Substitutions in a minibinder against bacterial NAD kinase

A tyrosine on a helix of bacterial NAD kinase faces the strands of a 65-residue minibinder, touching both backbone and aromatic side chains. Elsewhere, the binder's acidic first helix meets a lysine in a target loop. All structures and binding effects here come from computation, not measurement.

Target sequence: MIKKIGIIAKTQHIKAGESLKELITWLKNRDIEIYLDKETSGIIGEKSQYKRADIPSIVELIIVLGGDGTLLSVARLIEDKDVPILGVNLGVLGFLTEITIGELYPALEKIISGDFTVEDRIMLDACIYREGKIAANYCAFNDVVINRGAIARIVDLEIKINGLYVTTYRSDGLIISTPTGSTAYSLAAGGPIVYPTMNALILSPICPHTLTNRPIVIPDDVKIEINLVTPNEDVLATMDGQVGYSLNYRDTIEIKKAKNTIKLIQAPGKNYYDVLRKKLKWGERL

Starting binder: DDVYDDLDDVLDALEAGATYIEYFMFKKNLETLKKLLEEHGYDVEVLQELEYGNLIGVFMRIRKR

Predicted structure:
Amino acid sequence: MIKKIGIIAKTQHIKAGESLKELITWLKNRDIEIYLDKETSGIIGEKSQYKRADIPSIVELIIVLGGDGTLLSVARLIEDKDVPILGVNLGVLGFLTEITIGELYPALEKIISGDFTVEDRIMLDACIYREGKIAANYCAFNDVVINRGAIARIVDLEIKINGLYVTTYRSDGLIISTPTGSTAYSLAAGGPIVYPTMNALILSPICPHTLTNRPIVIPDDVKIEINLVTPNEDVLATMDGQVGYSLNYRDTIEIKKAKNTIKLIQAPGKNYYDVLRKKLKWGERL
Amino acid sequence: DDVYDDLDDVLDALEAGATYIEYFMFKKNLETLKKLLEEHGYDVEVLQELEYGNLIGVFMRIRKR
Repeated sequence: MIKKIGIIAKTQHIKAGESLKELITWLKNRDIEIYLDKETSGIIGEKSQYKRADIPSIVELIIVLGGDGTLLSVARLIEDKDVPILGVNLGVLGFLTEITIGELYPALEKIISGDFTVEDRIMLDACIYREGKIAANYCAFNDVVINRGAIARIVDLEIKINGLYVTTYRSDGLIISTPTGSTAYSLAAGGPIVYPTMNALILSPICPHTLTNRPIVIPDDVKIEINLVTPNEDVLATMDGQVGYSLNYRDTIEIKKAKNTIKLIQAPGKNYYDVLRKKLKWGERL
Repeated sequence: DDVYDDLDDVLDALEAGATYIEYFMFKKNLETLKKLLEEHGYDVEVLQELEYGNLIGVFMRIRKR
């Protein structure tokens, strides 16, 4: 029986306030303790003492009201907490926010009673080394992207997997993607769609200098080492397109599957292929 | 695909604490999105244009002006 629920909402949606108030009322009528972060509580004119990062440690489930971007930001805050996430869209279908408000309440009846399943989604850990020391450490749900600025030189990225040299990409950059992220930047760079629960990682070069540098799919239980081996300025490592870090010449980025997964609640009637058809217009004449 | 969906995603990420973001979208809405972001005080830098079937995708960086 679920008794403590966090709600994190997209703050710039015109109807988020109405949906949030309705959800809160519905949950209170079922004796559920509700926890809002400061930004979400502000949507309905209320105050909260909790930062978004505090929510995973005090609740048994998080409802995300918003788009995939909101869910990505919450996923990076879960860390080692064992808290499932339910993604709910506010009118715009997402890959991570597949159910609508209208579908939410029948699903919540089952979820509150403990009648639900979760799908484990891997995350990436990225550790950036500079001069032999850890300079930064991040996680990502979709991808880690190394990309040069618009007018900067192309980069040379030396790649090792489990200590074995793979190649040196001469390119605009490189995307290291989870299966979840295979429909994001990786797809645009020519990578394959990978079903989200597969135990794989994708390396997708961005505008590679040679046509033989194709995306590669590898096991998810490896350590990927990426060395920036050209003296470039304006090169960034970006996590989920939302968190960036400037790279220096000779920086090493180590990427591996994170220890913890994200647990996404499976809504009744969920069909990944329906989402692919709608989001990518499969089966439509173009 | 709707430019307002892209705007919502970008603003959502910025509200989550990003000082800048990298974002992918299809080019057909790019000029409209740039105008909307500039109205919110952001500059857009297009990093790459990629052919994707009969569509063109763009990678961009968005920073506060």

Each mutant carries substitutions in the binder and is compared with the reference, the best design so far, initially the starting binder.

Mutant 1. When histidine in place of Ala13 and serine in place of Ile21 are introduced, predicted binding holds about steady. On the first helix, His13 keeps alanine's contact with target Gln242 and adds hydrogen bonds to it and the Gly241 backbone. On the first strand, Ser21 gives up most of isoleucine's packing against target Gly241. Gain and loss may cancel, and neither substitution is kept.

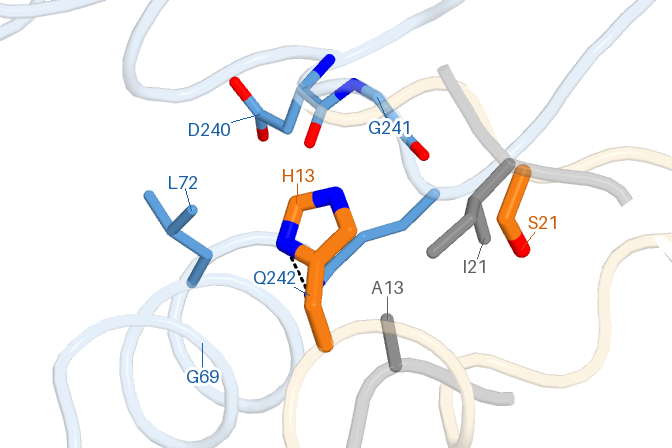
Histidine in place of Ala13 and serine in place of Ile21 near target Gly241 and Gln242, with old side chains gray, new ones orange and target residues blue. These views use one predicted model apiece and draw its polar contacts as dashes; only those that persist from model to model count as bonds in the text.

Mutant 2. With isoleucine in place of Tyr23 and valine in place of Tyr52, the binder shows a large loss in predicted affinity. In the reference, the Tyr23 backbone hydrogen-bonds to target Tyr185, while Tyr52 only grazes target Leu187. The mutant cannot be placed reliably, and these sparse contacts do not explain why.

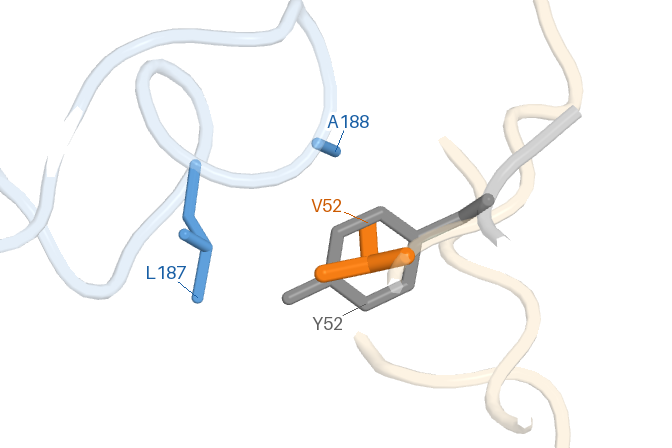
Valine in place of Tyr52, near target Leu187 and Ala188.

Mutant 3. Aspartate in place of Glu15, with tyrosine in place of Ile21, makes for a far worse predicted binder. No dependable complex emerges. The shorter aspartate may miss the hydrogen bond Glu15 makes to target Thr11, or the tyrosine may fit poorly where isoleucine meets target Gly241.

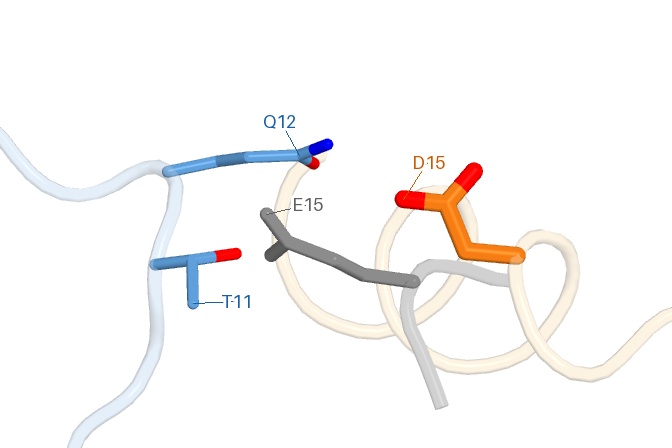
Aspartate in place of Glu15, near target Thr11 and Gln12.

Mutant 4. When tyrosine in place of Leu47 and phenylalanine in place of Gln48 enter the second strand, computed binding declines sharply. Leu47 originally lies against target Asn147, Gly149 and Ala150, and Gln48 hydrogen-bonds to target Asn147 and Asp172. The mutant's placement is uncertain, but phenylalanine has no polar group to replace the amide, and both rings may crowd the site.

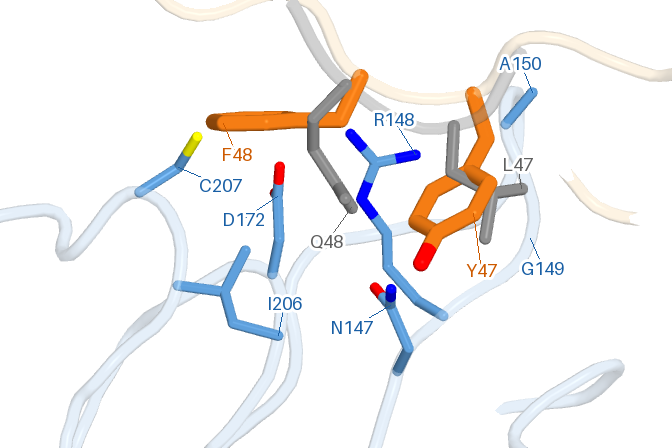
Tyrosine in place of Leu47 and phenylalanine in place of Gln48, overlaid on the reference pose near target Asn147, Gly149 and Asp172.

Mutant 5. With valine in place of Leu11 and tryptophan in place of Phe59, expected affinity falls far below the reference. Leu11 only brushes target Gln12, whereas Phe59, on the third strand, sits against target Tyr185, Ala188 and Ile206. Tryptophan may be too large there, though no reliable structure confirms this.

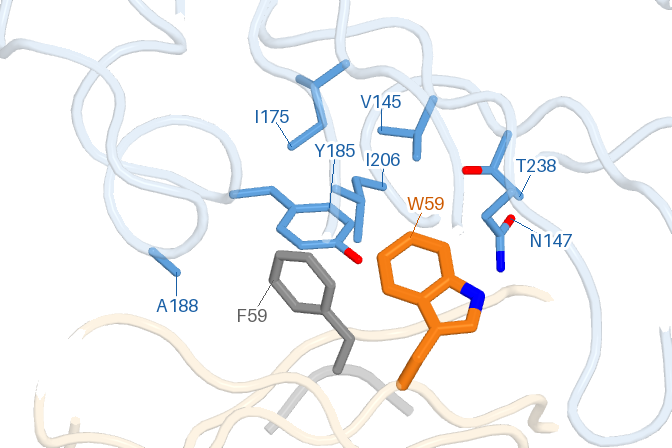
Tryptophan in place of Phe59, near target Tyr185, Ala188 and Ile206.

Mutant 6. Leucine in place of Tyr52, with alanine in place of Phe59, makes for a better predicted binder. Leu52 rests against target Leu187, which the tyrosine hardly reached, and Ala59 retains only the contact with target Tyr185. The binder shifts, its Asp5 gaining a salt bridge to target Lys10 and its Asp12 leaving target Thr70. Removing bulk may allow this reseating, but neither substitution is tested alone. Both carry forward in the new reference.

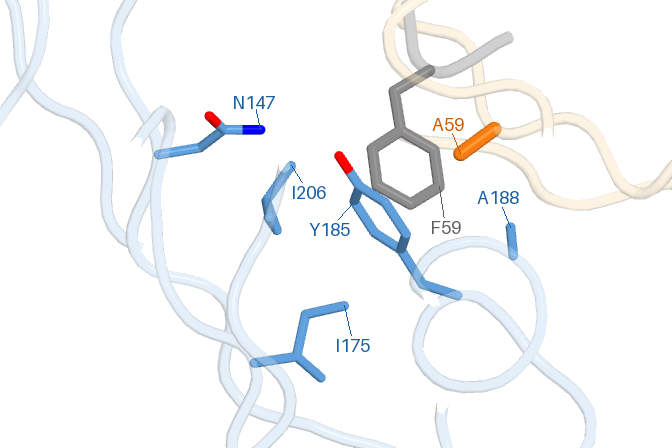
Alanine in place of Phe59, near target Tyr185, Ala188 and Ile206.

Mutant 7. When phenylalanine in place of Leu50 and proline in place of Leu52 are introduced, modelled binding declines steeply. In the reference, these leucines touch target Ala188 and Leu187 respectively; the mutant has no trustworthy placement. Proline lacks a backbone NH and may disrupt the second strand, while phenylalanine may crowd the target helix.

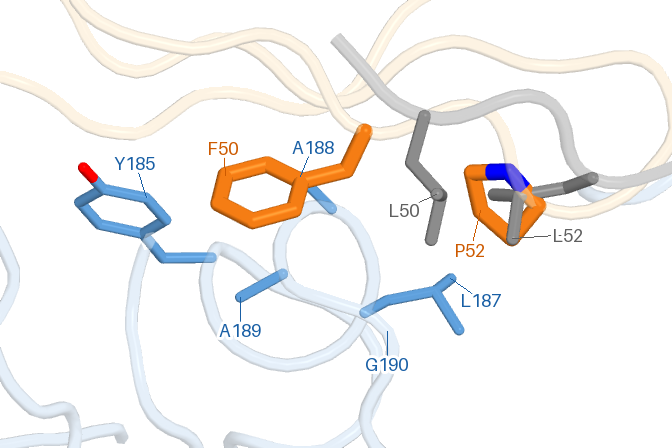
Phenylalanine in place of Leu50 and proline in place of Leu52, overlaid on the reference pose near target Leu187 and Ala188.

Mutant 8. With histidine in place of Tyr20 and tyrosine in place of Leu52, the binder shows a large gain in predicted affinity. His20, on the first strand, stays against target Leu236 but gives up target Thr238 and Gly244. The restored Tyr52 keeps leucine's packing with target Leu187. Binder Glu22 now touches target Val145 and hydrogen-bonds to target Asn147, so the smaller ring at position 20 may let the strand settle better. The two effects are not separated, and this mutant becomes the reference.

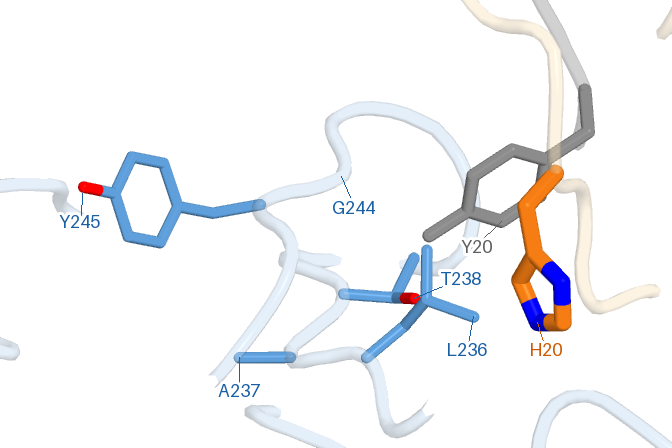
Histidine in place of Tyr20, near target Leu236, Thr238 and Gly244.

Mutant 9. Tyrosine in place of Ile21, with isoleucine in place of Glu22, makes for a much weaker predicted binder. Tyr21 adds contact with target Gln242. Ile22 preserves glutamate's packing and its backbone bond to target Gly241, but loses the hydrogen bond to target Asn147. Binder Asp5 also loses its salt bridge, suggesting that extra packing does not repay these polar contacts.

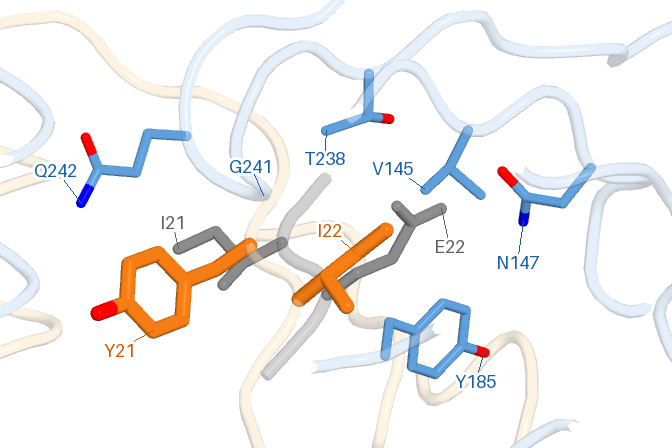
Tyrosine in place of Ile21 and isoleucine in place of Glu22, near target Asn147, Tyr185 and Gln242.

Mutant 10. When isoleucine in place of Tyr52 and serine in place of Ala59 are introduced, computed binding declines greatly. Ile52 scarcely reaches target Leu187, where tyrosine packs, and binder Asp8 loses its hydrogen bond to target His13. Ser59, like alanine, makes only marginal contact. Lost packing or a poorly accommodated hydroxyl could be responsible.

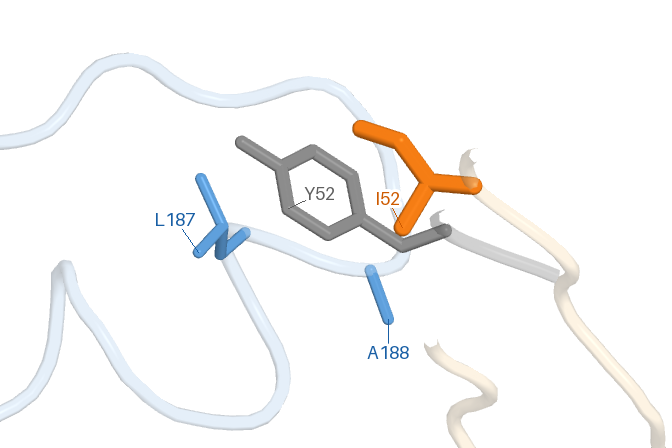
Isoleucine in place of Tyr52, near target Leu187 and Ala188.

Mutant 11. With leucine in place of Asp8 and isoleucine in place of Gln48, the binder shows a large loss in expected affinity. Leu8 lies along the target's Lys10 loop but lacks aspartate's hydrogen bond to the His13 backbone there. Ile48 trades hydrogen bonds with target Asn147 and Tyr185 for contact with target Ile206. Nonpolar side chains probably leave these polar partners less well satisfied.

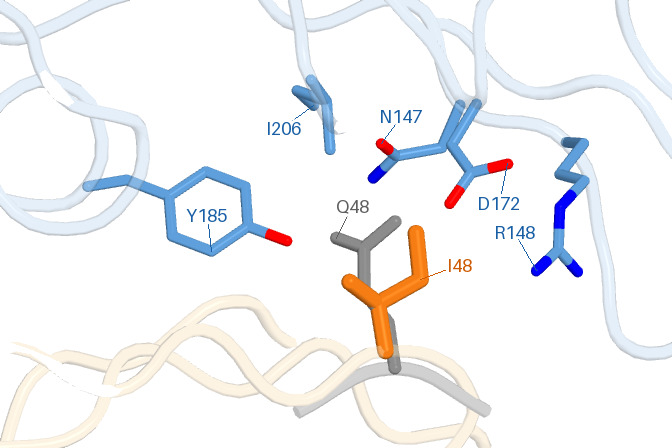
Isoleucine in place of Gln48, near target Asn147, Tyr185 and Ile206.

Mutant 12. Tryptophan in place of Asp5, with methionine in place of Gly57, makes for a far poorer predicted binder. Its position on the target is unresolved. Tryptophan cannot reproduce aspartate's salt bridge to target Lys10, and methionine may lack room where glycine skims target Tyr185 and Ala188.

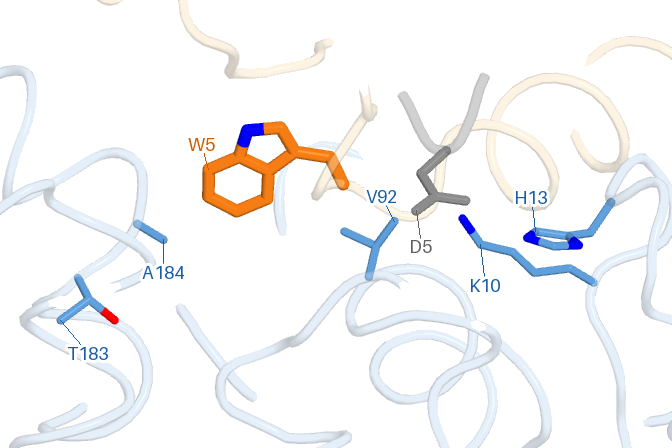
Tryptophan in place of Asp5, overlaid on the reference pose near target Lys10 and Val92.

Mutant 13. When tyrosine in place of Phe24 and histidine in place of Arg61 enter the reference, predicted binding drops sharply. Tyr24 keeps phenylalanine's contacts with target Ala184, Leu187 and Ala188, though not Thr183. Arg61 bonds to the target's Gly149 backbone and pairs with its Asp234, whereas the shorter, mostly neutral histidine holds no consistent contact. That loss seems the likelier cause.

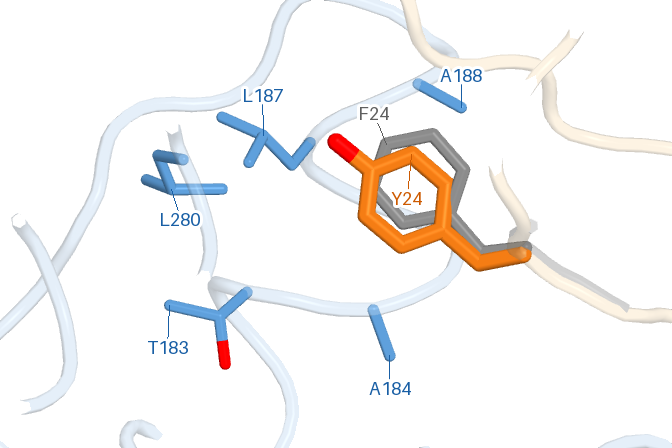
Tyrosine in place of Phe24, near target Thr183, Ala184, Leu187 and Ala188.

Mutant 14. With leucine in place of Asp8 and asparagine in place of Ile21, modelled affinity falls far below the reference. Asn21 gains a backbone hydrogen bond to target Gly241. However, Leu8 again forfeits the bond to target His13, and both it and binder Asp5 lose contacts with target Lys10. Both mutants carrying Leu8 fare badly, which implicates it without isolating it.

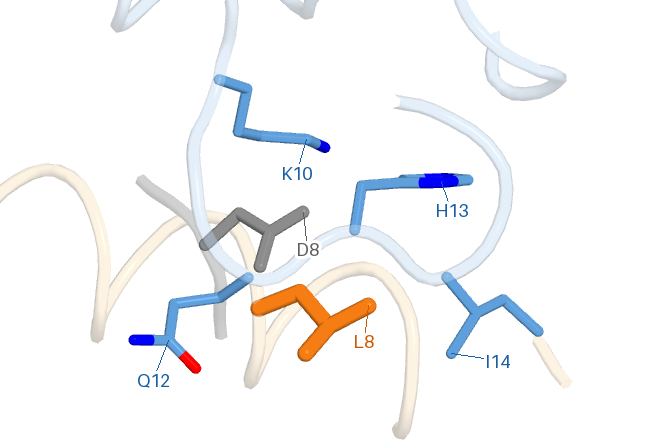
Leucine in place of Asp8, near target Lys10, Gln12 and His13.

Mutant 15. Serine in place of Glu22, with methionine in place of Asn54, makes for a much worse predicted binder. Ser22 bonds to the target's Tyr185 backbone but abandons its Val145, Asn147, Thr238 and Gly241. Met54, in a loop, reaches target Leu286 where asparagine had no steady partner. The binder shifts and its Asp5 salt bridge breaks, perhaps because serine is too short to anchor the strand as glutamate does.

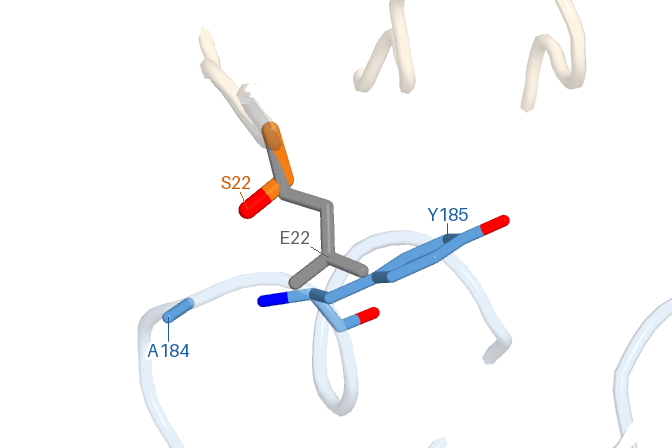
Serine in place of Glu22, with the reference overlaid on the mutant's pose near target Ala184 and Tyr185.

Mutant 16. When methionine in place of Asp5 and tryptophan in place of His20 are introduced, computed binding declines severely. No credible bound arrangement results. Methionine removes a charge that pairs with target Lys10, and tryptophan may be too bulky where histidine meets target Leu236.

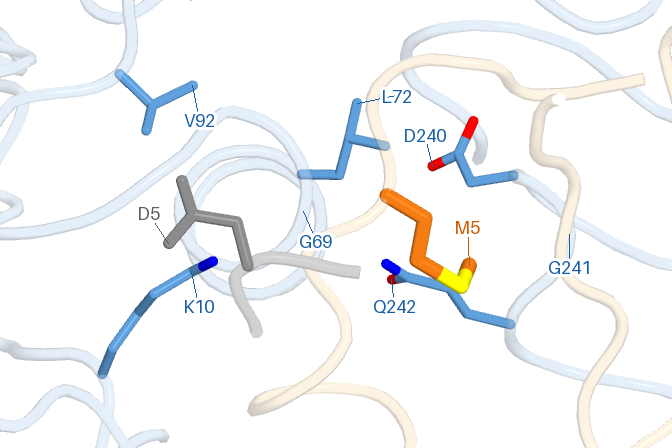
Methionine in place of Asp5, overlaid on the reference pose near target Lys10 and Val92.

The best design is mutant 8, which has a confidently modelled interface and is predicted to bind far better than the start. Its net substitutions are histidine in place of Tyr20 and alanine in place of Phe59.

Final binder: DDVYDDLDDVLDALEAGATHIEYFMFKKNLETLKKLLEEHGYDVEVLQELEYGNLIGVAMRIRKR

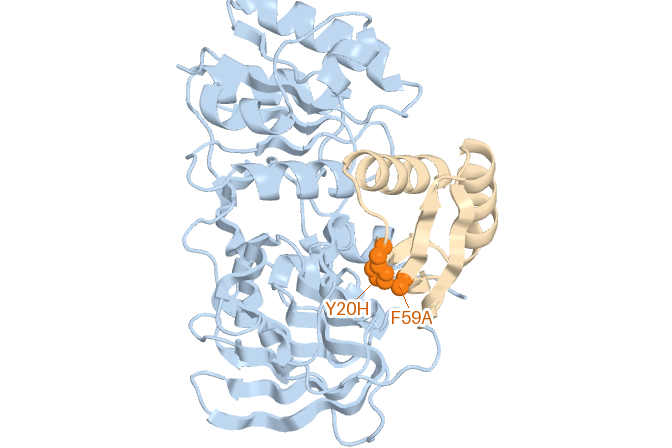
The final complex, with the target pale blue, the binder pale orange and its substituted His20 and Ala59 side chains as orange spheres.

The predictions favor an acidic binder helix, with Asp5, Asp8 and Asp9 facing the target's Lys10 loop. On the strands they favor long polar side chains: Glu22 and Gln48 to hydrogen-bond with target Asn147, and Arg61 to pair with target Asp234. Binder Phe24, Leu50 and Tyr52 supply nonpolar cover for the target helix around Tyr185, alongside a modest histidine at binder position 20 and a small alanine at 59.

The predictions disfavor nonpolar replacements at binder positions 5, 8, 22 and 48, shorter side chains at 22 and 61, tryptophan at 20 or 59, and valine, isoleucine or proline at 52. Because substitutions come in pairs throughout, each single-position preference remains an inference.